# Design review of a nanobody against an Acidobacteriota acylphosphatase

The starting design is a nanobody (VHH) of 116 residues, modelled against an acylphosphatase from an Acidobacteriota bacterium. All structures and outcomes here are computed predictions, with no experimental check.

Target sequence: MPREQRHIHIHGKVQGVGYRFFATRVARRLGLKGFIQNNRDGSVEATVEGEKSAIDEWIEELKEGPRYAEVTKIDQESKDFSGKLGDFDVKF

Starting nanobody: QLQLVESGGGLVQAGGSMRLSCAASGTIIDYLMGWHRQAPGKQRELVAKIEGSSTTYDDSVKGRFTISRDNTKNTVYLQMNSLKVEDTAVYYCAAIELLTGDNDYWGQGTQVTVSS

A model of the two together, with the target as the first chain:
């Protein structure tokens, strides 16, 4: 059961559509740790930790997103599991 | 556009208490509300947040600070007790629209200075 940290950048029409709250609900259902925030350039950025398979499933849900979201690209970068992230939450 | 105005800051002696207020220009019931602070030379950090009746606090303020809200007055409060010099910062009110929004709104900040 490999665990990792993953950094992601989500592009498209992804702010102002409830994207962070959608992503948070899915992450909590999947037992993932981390946070998600809006960037000033209109993209959404997240850091997530947990089992690789759960992270992969979370990202598949994020490609669809909530109603009215239009995801055009998700960039991903894997890092070593830290064990230091808290319960997944929205960051201001 | 939701506007947020902080008040209640000032100079206080260590060990003292202070209450900050954040007045919103509209209804806040559907918002995640929070207080952040930024000390000189440091990054802005979350102090406390409230969503409905659910509250979350930074470990450095647990047991000393209390966030609360009055939806009829569209106001959020931060009661700060047992103040320490390290609590000195500019305190900002912030809001995130729940559900269909998720835009961030920030106040201009209020200075809190704790003297020893």
């Amino acid at each position: 059961m490999p665990r990792e940290q993953r950094h992601i950048h989500i592009h498209g029409k992804v702010q102002g559509v409830g994207y962070r709250f959608f992503a948070t609900r899915v992450a909590r259902r999947l037992g993932l740790k981390g946070f998600i925030q809006n960037n000033r350039d209109g993209s959404v950025e997240a850091t997530v930790e947990g089992e690789k398979s759960a992270i992969d499933e979370w990202i598949e849900e994020l490609k669809e997103g909530p109603r009215y979201a239009e995801v055009t690209k998700i960039d991903q970068e894997s890092k070593d599991f830290s064990g230091k992230l808290g319960d997944f939450d929205v960051k201001f | 556009q939701l506007q947020l105005v902080e008040s209640g800051g000032g100079l206080v002696q260590a060990g003292g208490s202070m209450r900050l207020s954040c007045a919103a220009s509209g209804t806040i019931i559907d918002y995640l509300m929070g207080w952040h602070r930024q000390a000189p030379g440091k990054q802005r950090e979350l102090v406390a947040k409230i969503e409905g009746s659910s509250t979350t606090y930074d470990d450095s303020v647990k047991g000393r600070f209390t966030i609360s809200r009055d939806n009829t007055k569209n106001t959020v409060y931060l009661q700060m007790n047992s103040l320490k010099v390290e609590d000195t910062a500019v305190y900002y009110c912030a809001a995130i629209e729940l559900l269909t929004g998720d835009n961030d709104y920030w106040g201009q900040g209020t200075q809190v200075t704790v003297s020893s």

Numbering runs sequentially along each chain, not by an antibody scheme, and residues belong to the nanobody unless marked as the target's.

The design sits on two patches. At one, CDR3 meets a target loop and the start of the following helix. Asp102 hydrogen-bonds to the backbone of target Gly18, Tyr19 and Arg20, and both Asp102 and Asp104 form salt bridges with that arginine. Ile96 and Leu98 rest against target Phe21. At the other patch, Leu32, His36, Leu46, Lys49, Ala94, Ile96 and Trp106 surround target Phe92, while Lys49 also pairs with target Asp89.

Round 1. Changing glycine 34 to arginine and leucine 98 to valine is predicted to diminish binding. Gly34 lies at the edge of target Phe92 and Leu98 covers target Phe21, but the variant has no reliable placement. A long, charged arginine may crowd the aromatic pocket, though its effect cannot be separated from the valine's.

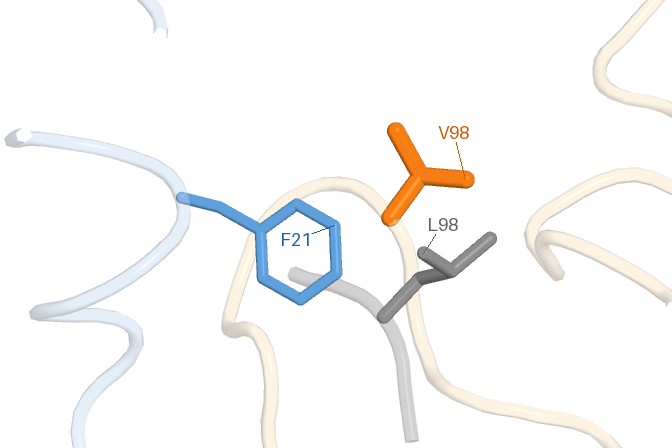
Leucine 98 to valine beside target Phe21, with the old side chain gray, the new one orange and the target blue. Each close-up shows one of several predicted models, with close polar atoms joined by dashes; the text goes by what most predictions agree on, which may be fewer bonds.

Round 2. Alanine 95 to isoleucine, with asparagine 103 to serine, comes out behind in the prediction. Ala95 only grazes target Phe92, as Asn103 does target Gly16 and Arg20. These marginal contacts do not explain why the variant lacks a dependable binding position.

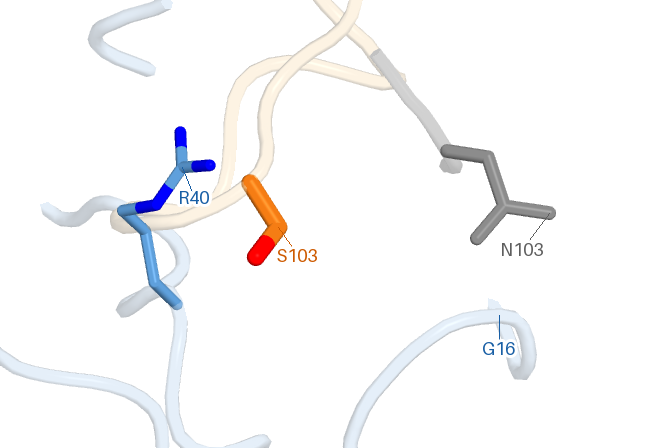
Asparagine 103 to serine near target Gly16 and Arg40, with the variant laid onto the earlier pose.

Round 3. Alanine 95 to leucine, made alone, gives a predicted loss. The nanobody's placement again becomes uncertain. Since Ala95 hardly reaches target Phe92, a plausible reading is that a larger side chain disturbs the base of CDR3.

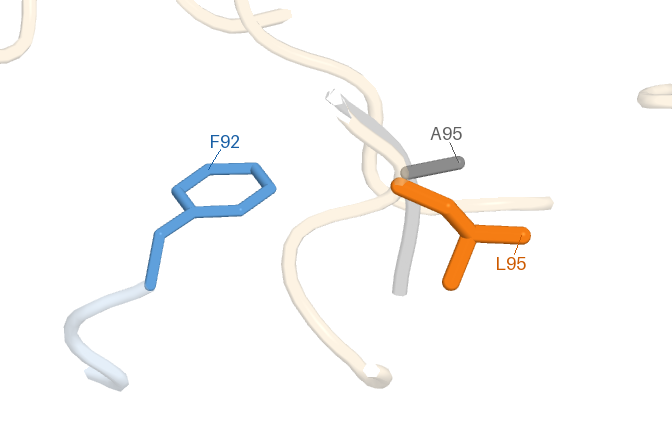
Alanine 95 to leucine near target Phe92, with the variant laid onto the earlier pose.

Round 4. Leucine 98 to proline and threonine 100 to proline are together predicted to boost binding, and this becomes the running best. Pro98 largely withdraws from target Phe21, and Leu99 takes over that contact. Pro100 only brushes target Gly16, and Asp102 loses its bond to the backbone of target Arg20. Prolines restrict backbone motion, so one or both may hold CDR3 in a useful shape.

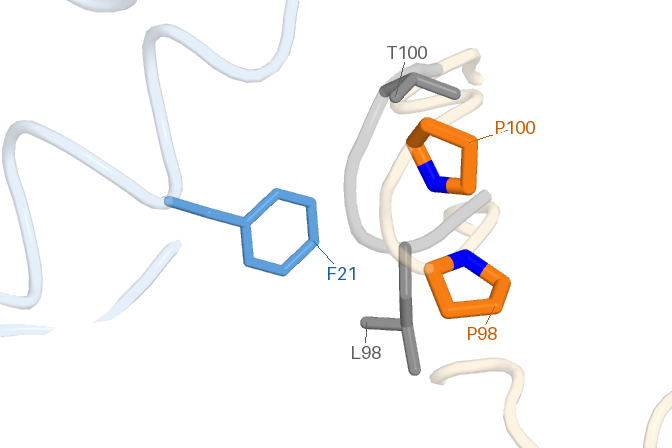
Leucine 98 to proline and threonine 100 to proline, shown with target Phe21.

Round 5. With leucine 99 to tyrosine, the design is expected to be a stronger binder, and the substitution is carried forward. Tyr99 lies against target Gly18 and Phe21 as leucine does, but a flat ring may fit better over a glycine and an aromatic neighbour. Asp102 regains its bond to the backbone of target Arg20, while losing its bond to target Gly18 and its packing against target Gly16. The salt bridge from Lys49 to target Asp89 also goes.

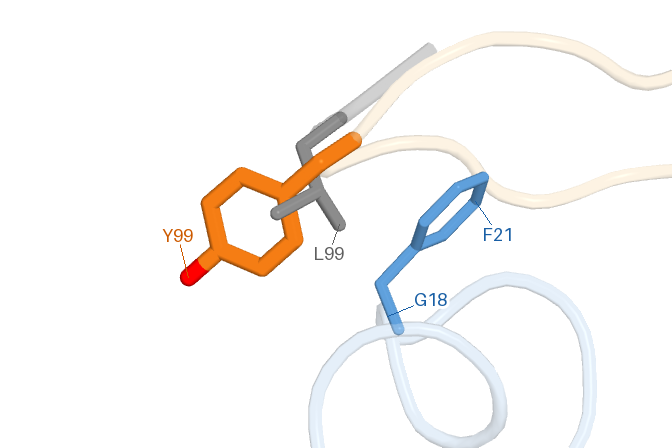
Leucine 99 to tyrosine beside target Gly18 and Phe21.

Round 6. Alanine 95 to glycine, with tyrosine 99 to glycine, brings a large predicted loss. Position 95 stays marginal to the interface, while Gly99 scarcely reaches target Gly18 and Phe21. A new hydrogen bond from Asp104 to target Asn38 does not compensate. The missing ring is a likely cause, although either glycine could also loosen the loop.

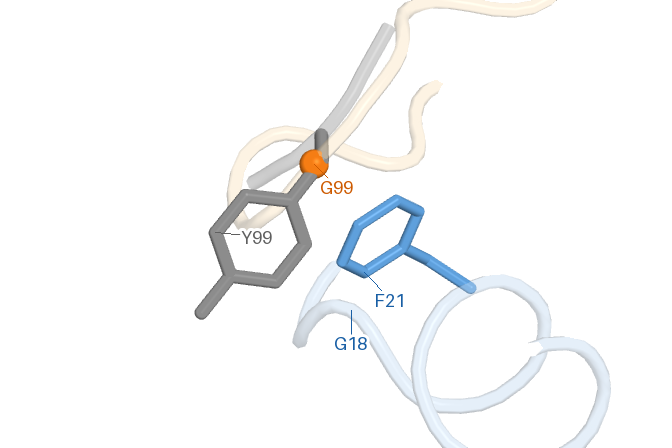
Tyrosine 99 to glycine beside target Gly18 and Phe21.

Round 7. Changing alanine 94 to arginine and aspartate 102 to methionine is predicted to destabilize the complex severely. No trustworthy arrangement of the chains emerges. Methionine cannot reproduce the aspartate side chain's salt bridge to target Arg20 or its bonds to the target backbone, and arginine puts bulk and charge where Ala94 meets target Phe92. Either could account for the result.

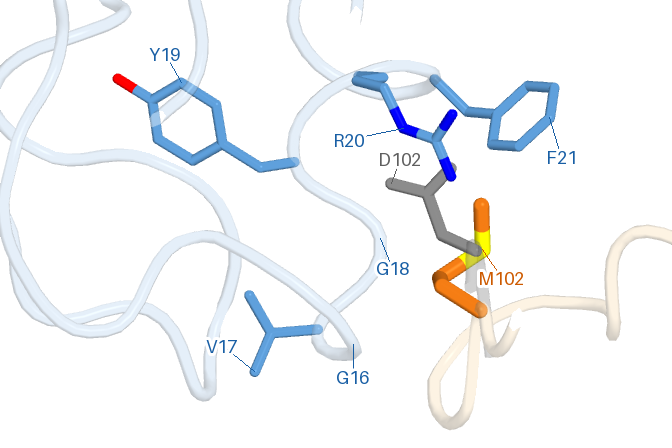
Aspartate 102 to methionine beside the target stretch from Gly16 to Phe21.

Round 8. Isoleucine 96 to alanine, with aspartate 104 to serine, comes out far behind in the prediction. In the running best, Ile96 spans target Arg20, Phe21, Val90 and Phe92, and Asp104 pairs with target Arg20 and touches target Asn38. The variant cannot be placed reliably, perhaps because it gives up both a hydrophobic link between the patches and a charge pair.

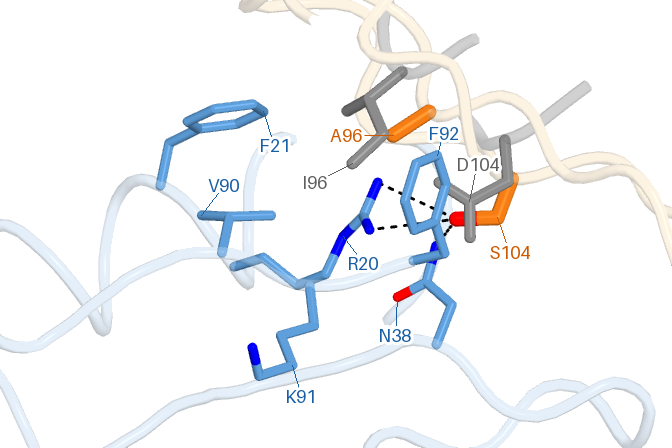
Isoleucine 96 to alanine and aspartate 104 to serine among target Arg20, Phe21, Asn38 and Val90 to Phe92.

Round 9. Alanine 95 to lysine and asparagine 103 to aspartate are predicted to diminish binding sharply. Both original residues make only glancing target contacts, yet the variant has no well-defined bound position. Lysine may crowd the base of CDR3, and a third consecutive aspartate may distort the loop, but the contacts settle neither idea.

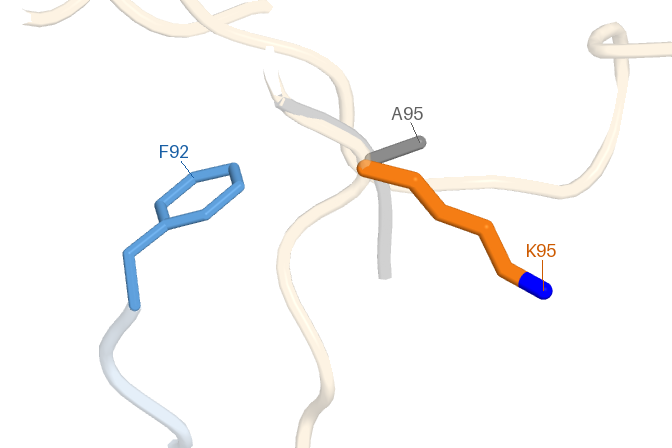
Alanine 95 to lysine near target Phe92, with the variant laid onto the earlier pose.

Round 10. Glutamate 51 to tyrosine, in CDR2, yields a predicted loss. Neither residue keeps a steady contact with the target. Elsewhere, Lys49 regains its salt bridge to target Asp89, Gly101 gains a backbone bond to target Val17, and Arg44 no longer sits near the like charge of target Arg40. These changes look helpful and leave the outcome unexplained.

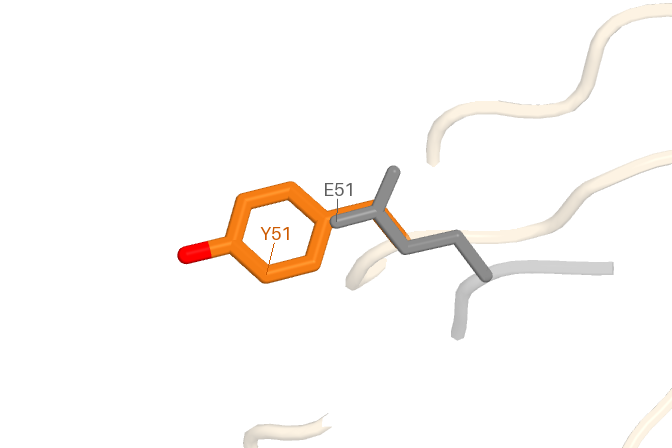
Glutamate 51 to tyrosine, with no target residue close enough to draw.

Round 11. The variant with leucine 32 to valine and tyrosine 99 to isoleucine is expected to be a weaker binder. The shorter Val32, in CDR1, keeps little contact with target Phe92, while Ile99 still meets target Gly18 and Phe21. Lys49 gains contacts with target Asp89 and Phe92, and the packing of Asp102 moves from target Arg20 to Gly16. A looser pocket or the absent ring could be responsible.

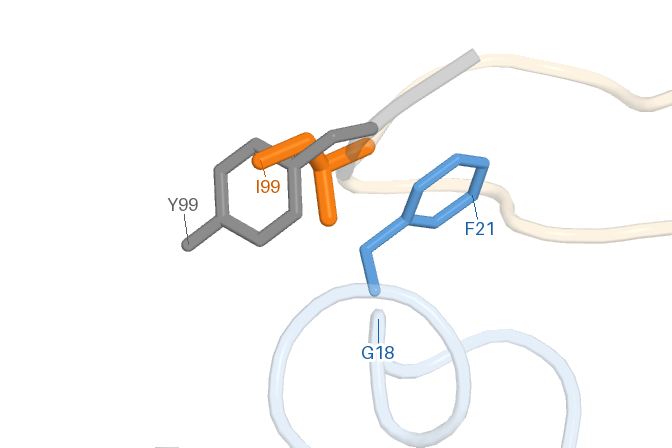
Tyrosine 99 to isoleucine beside target Gly18 and Phe21.

Round 12. Aspartate 104 to proline, on its own, produces a large predicted loss. Asp104 engages target Arg20 and Asn38, whereas the variant has no convincing placement. Proline both removes the negative charge and constrains the backbone, so the cost may go beyond the salt bridge.

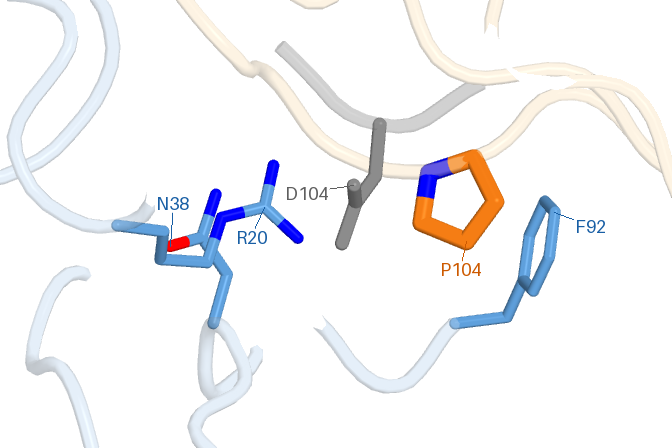
Aspartate 104 to proline near target Arg20, Asn38 and Phe92.

Round 13. Lysine 49 to histidine, with glycine 101 to asparagine, is predicted to destabilize the complex greatly. In the running best, Lys49 only skims target Asp89 and Phe92, and Gly101 skims target Gly16 to Gly18. The variant's binding position is unresolved, and such light contacts offer little explanation.

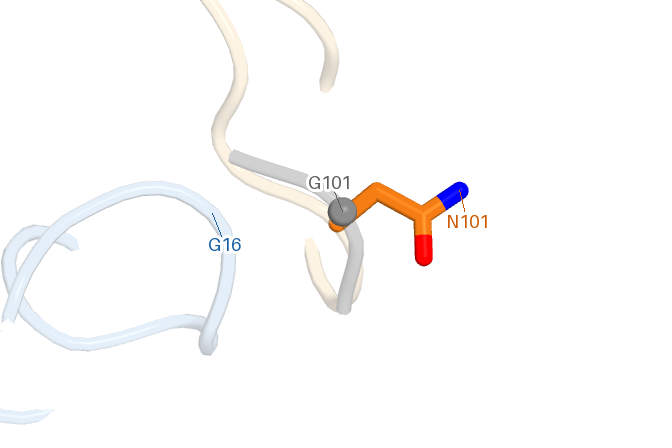
Glycine 101 to asparagine beside target Gly16.

Round 14. Pairing lysine 49 to histidine with alanine 94 to valine puts the design far behind in the prediction. The nanobody shifts on the target, bringing His49 against target Tyr68. Val94 has no steady target contact, Leu32 leaves target Phe92, and Ile96 leaves target Val90. Both substitutions border the pocket for target Phe92, so either may disrupt it.

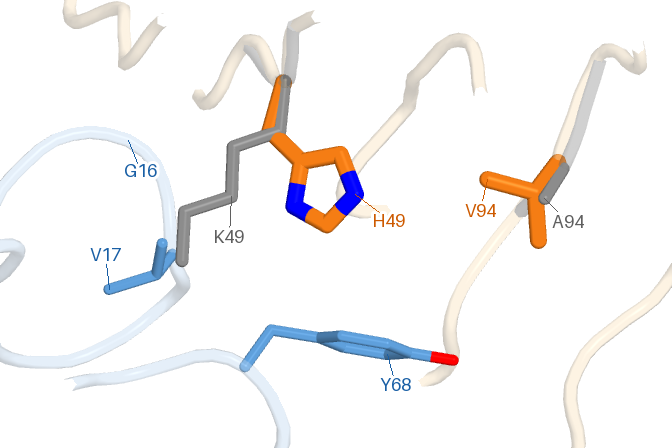
Lysine 49 to histidine and alanine 94 to valine with target Gly16, Val17 and Tyr68, the old binder laid onto the new pose.

Round 15. Aspartate 102 to glutamate and aspartate 104 to lysine are expected to make a much weaker binder. Both aspartates pair with target Arg20, and without them no reliable complex is modelled. Lysine probably repels the arginine, while glutamate keeps the charge but may be too long for the bonds to the target backbone. Their separate costs are unknown.

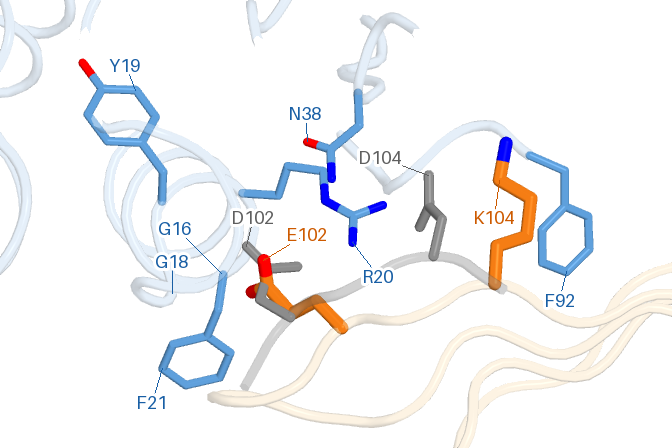
Aspartate 102 to glutamate and aspartate 104 to lysine near target residues including Gly18, Tyr19, Arg20 and Asn38.

Round 16. Glycine 52 to asparagine, with glycine 101 to phenylalanine, gives a predicted gain and becomes the running best. Position 52 has no steady target contact before or after. Where Gly101 only brushes the target loop, Phe101 forms backbone-to-backbone hydrogen bonds with target Val17 and Gly18. Asp102 adds a bond to the backbone of target Gly16, Lys49 engages target Asp89 and the backbone of target Val90, and Arg44 moves clear of target Arg40. Some packing against target Arg20 and Val90 is lost. Phenylalanine may help by setting the loop's shape, but a contribution from Asn52 cannot be excluded.

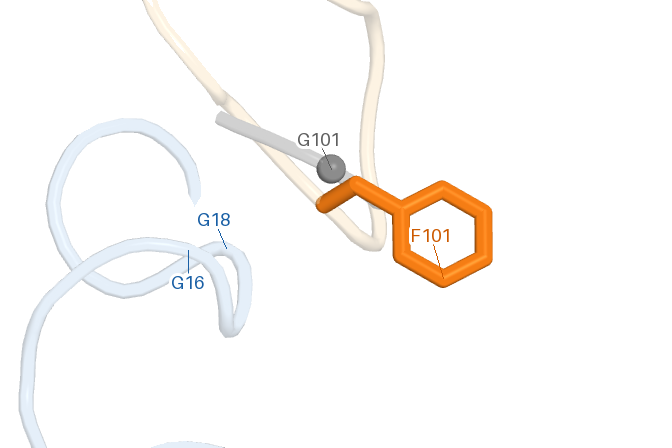
Glycine 101 to phenylalanine beside target Gly16 and Gly18.

Round 17. Proline 100 to glycine, with phenylalanine 101 to tyrosine, is predicted to diminish binding greatly. Gly100 keeps the proline's backbone bond to target Gly18, but Tyr101 loses the bonds to target Val17 and Gly18. Tyr99 comes off target Gly18 and Phe21, Lys49 releases target Val90, and Arg44 again nears target Arg40. Added flexibility or the new hydroxyl may unsettle the loop.

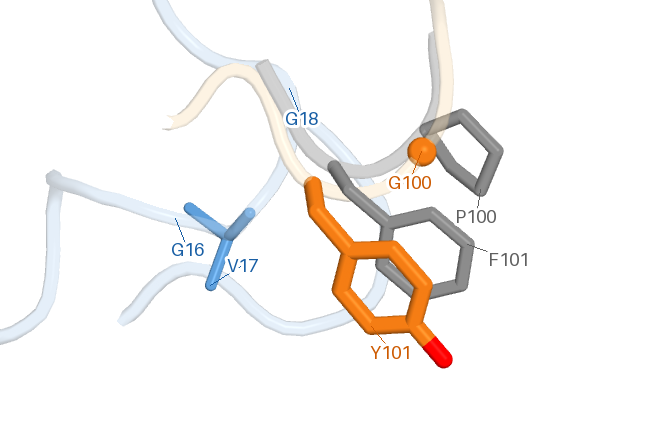
Proline 100 to glycine and phenylalanine 101 to tyrosine beside target Gly16, Val17 and Gly18.

Round 18. Proline 100 to leucine, with phenylalanine 101 to aspartate, comes out far behind in the prediction. Leu100 retains the backbone bond to target Gly18, while the backbone of Asp101 bonds to target Gly16 instead of Val17 and Gly18. Tyr99 loses its packing against target Gly18, and Asp104 its hydrogen bond to target Asn38. The loop seems to sit differently, perhaps through losing proline or gaining a negative charge next to Asp102.

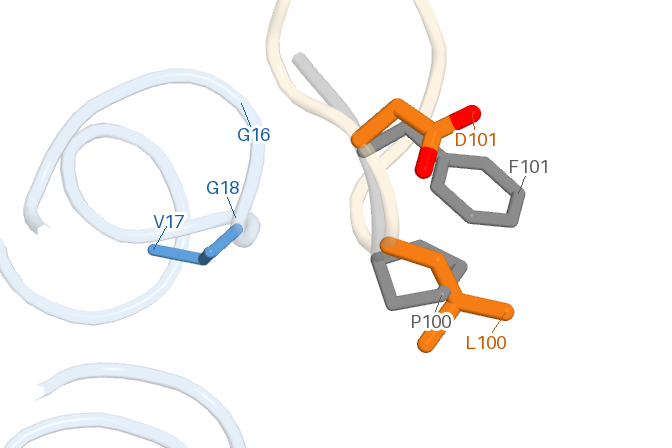
Proline 100 to leucine and phenylalanine 101 to aspartate beside target Gly16, Val17 and Gly18.

The best design overall is that of round 16, which differs from the start at Asn52, Pro98, Tyr99, Pro100 and Phe101. It comes out far ahead of the starting nanobody in the prediction, and its interface is modelled with confidence.

Final nanobody: QLQLVESGGGLVQAGGSMRLSCAASGTIIDYLMGWHRQAPGKQRELVAKIENSSTTYDDSVKGRFTISRDNTKNTVYLQMNSLKVEDTAVYYCAAIEPYPFDNDYWGQGTQVTVSS

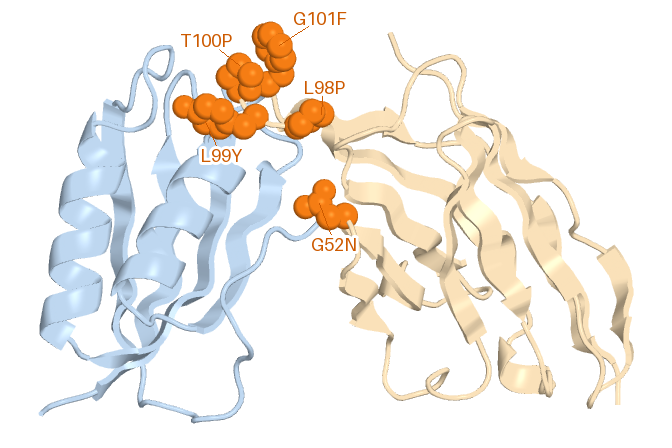
The whole final complex, with the target pale blue, the nanobody pale orange and the side chains that differ from the start as orange spheres.

The predictions favor a binder that brings acidic side chains to target Arg20 and the loop before it. In the final model, Asp102 bonds to the target backbone from Gly16 through Arg20, a natural place for a carboxylate because the start of a helix exposes amide groups. Asp104 pairs with the same arginine and bonds to target Asn38. Every variant replacing either aspartate shows a large predicted loss, though only position 104 is changed alone.

They also favor a CDR3 that appears firmly shaped, with prolines at 98 and 100, an aromatic ring at 99 over target Gly18 and Phe21, and phenylalanine at 101 with its backbone against the target loop. Of these gains, only that of Tyr99 is isolated. Around target Phe92, the preferred designs keep a largely hydrophobic pocket of Leu32, His36, Leu46, Ala94, Ile96 and Trp106, with Ile96 linking the two patches. They retain Lys49 too, although its salt bridge to target Asp89 appears in losses as well as gains.

The predictions argue against enlarging Ala95 or putting proline at 104. On the less direct evidence of paired substitutions, they also disfavor bulk at 34 or 94, shorter side chains at 32 or 96, histidine at 49, glycine at 99 or 100, and positive charge facing target Arg20.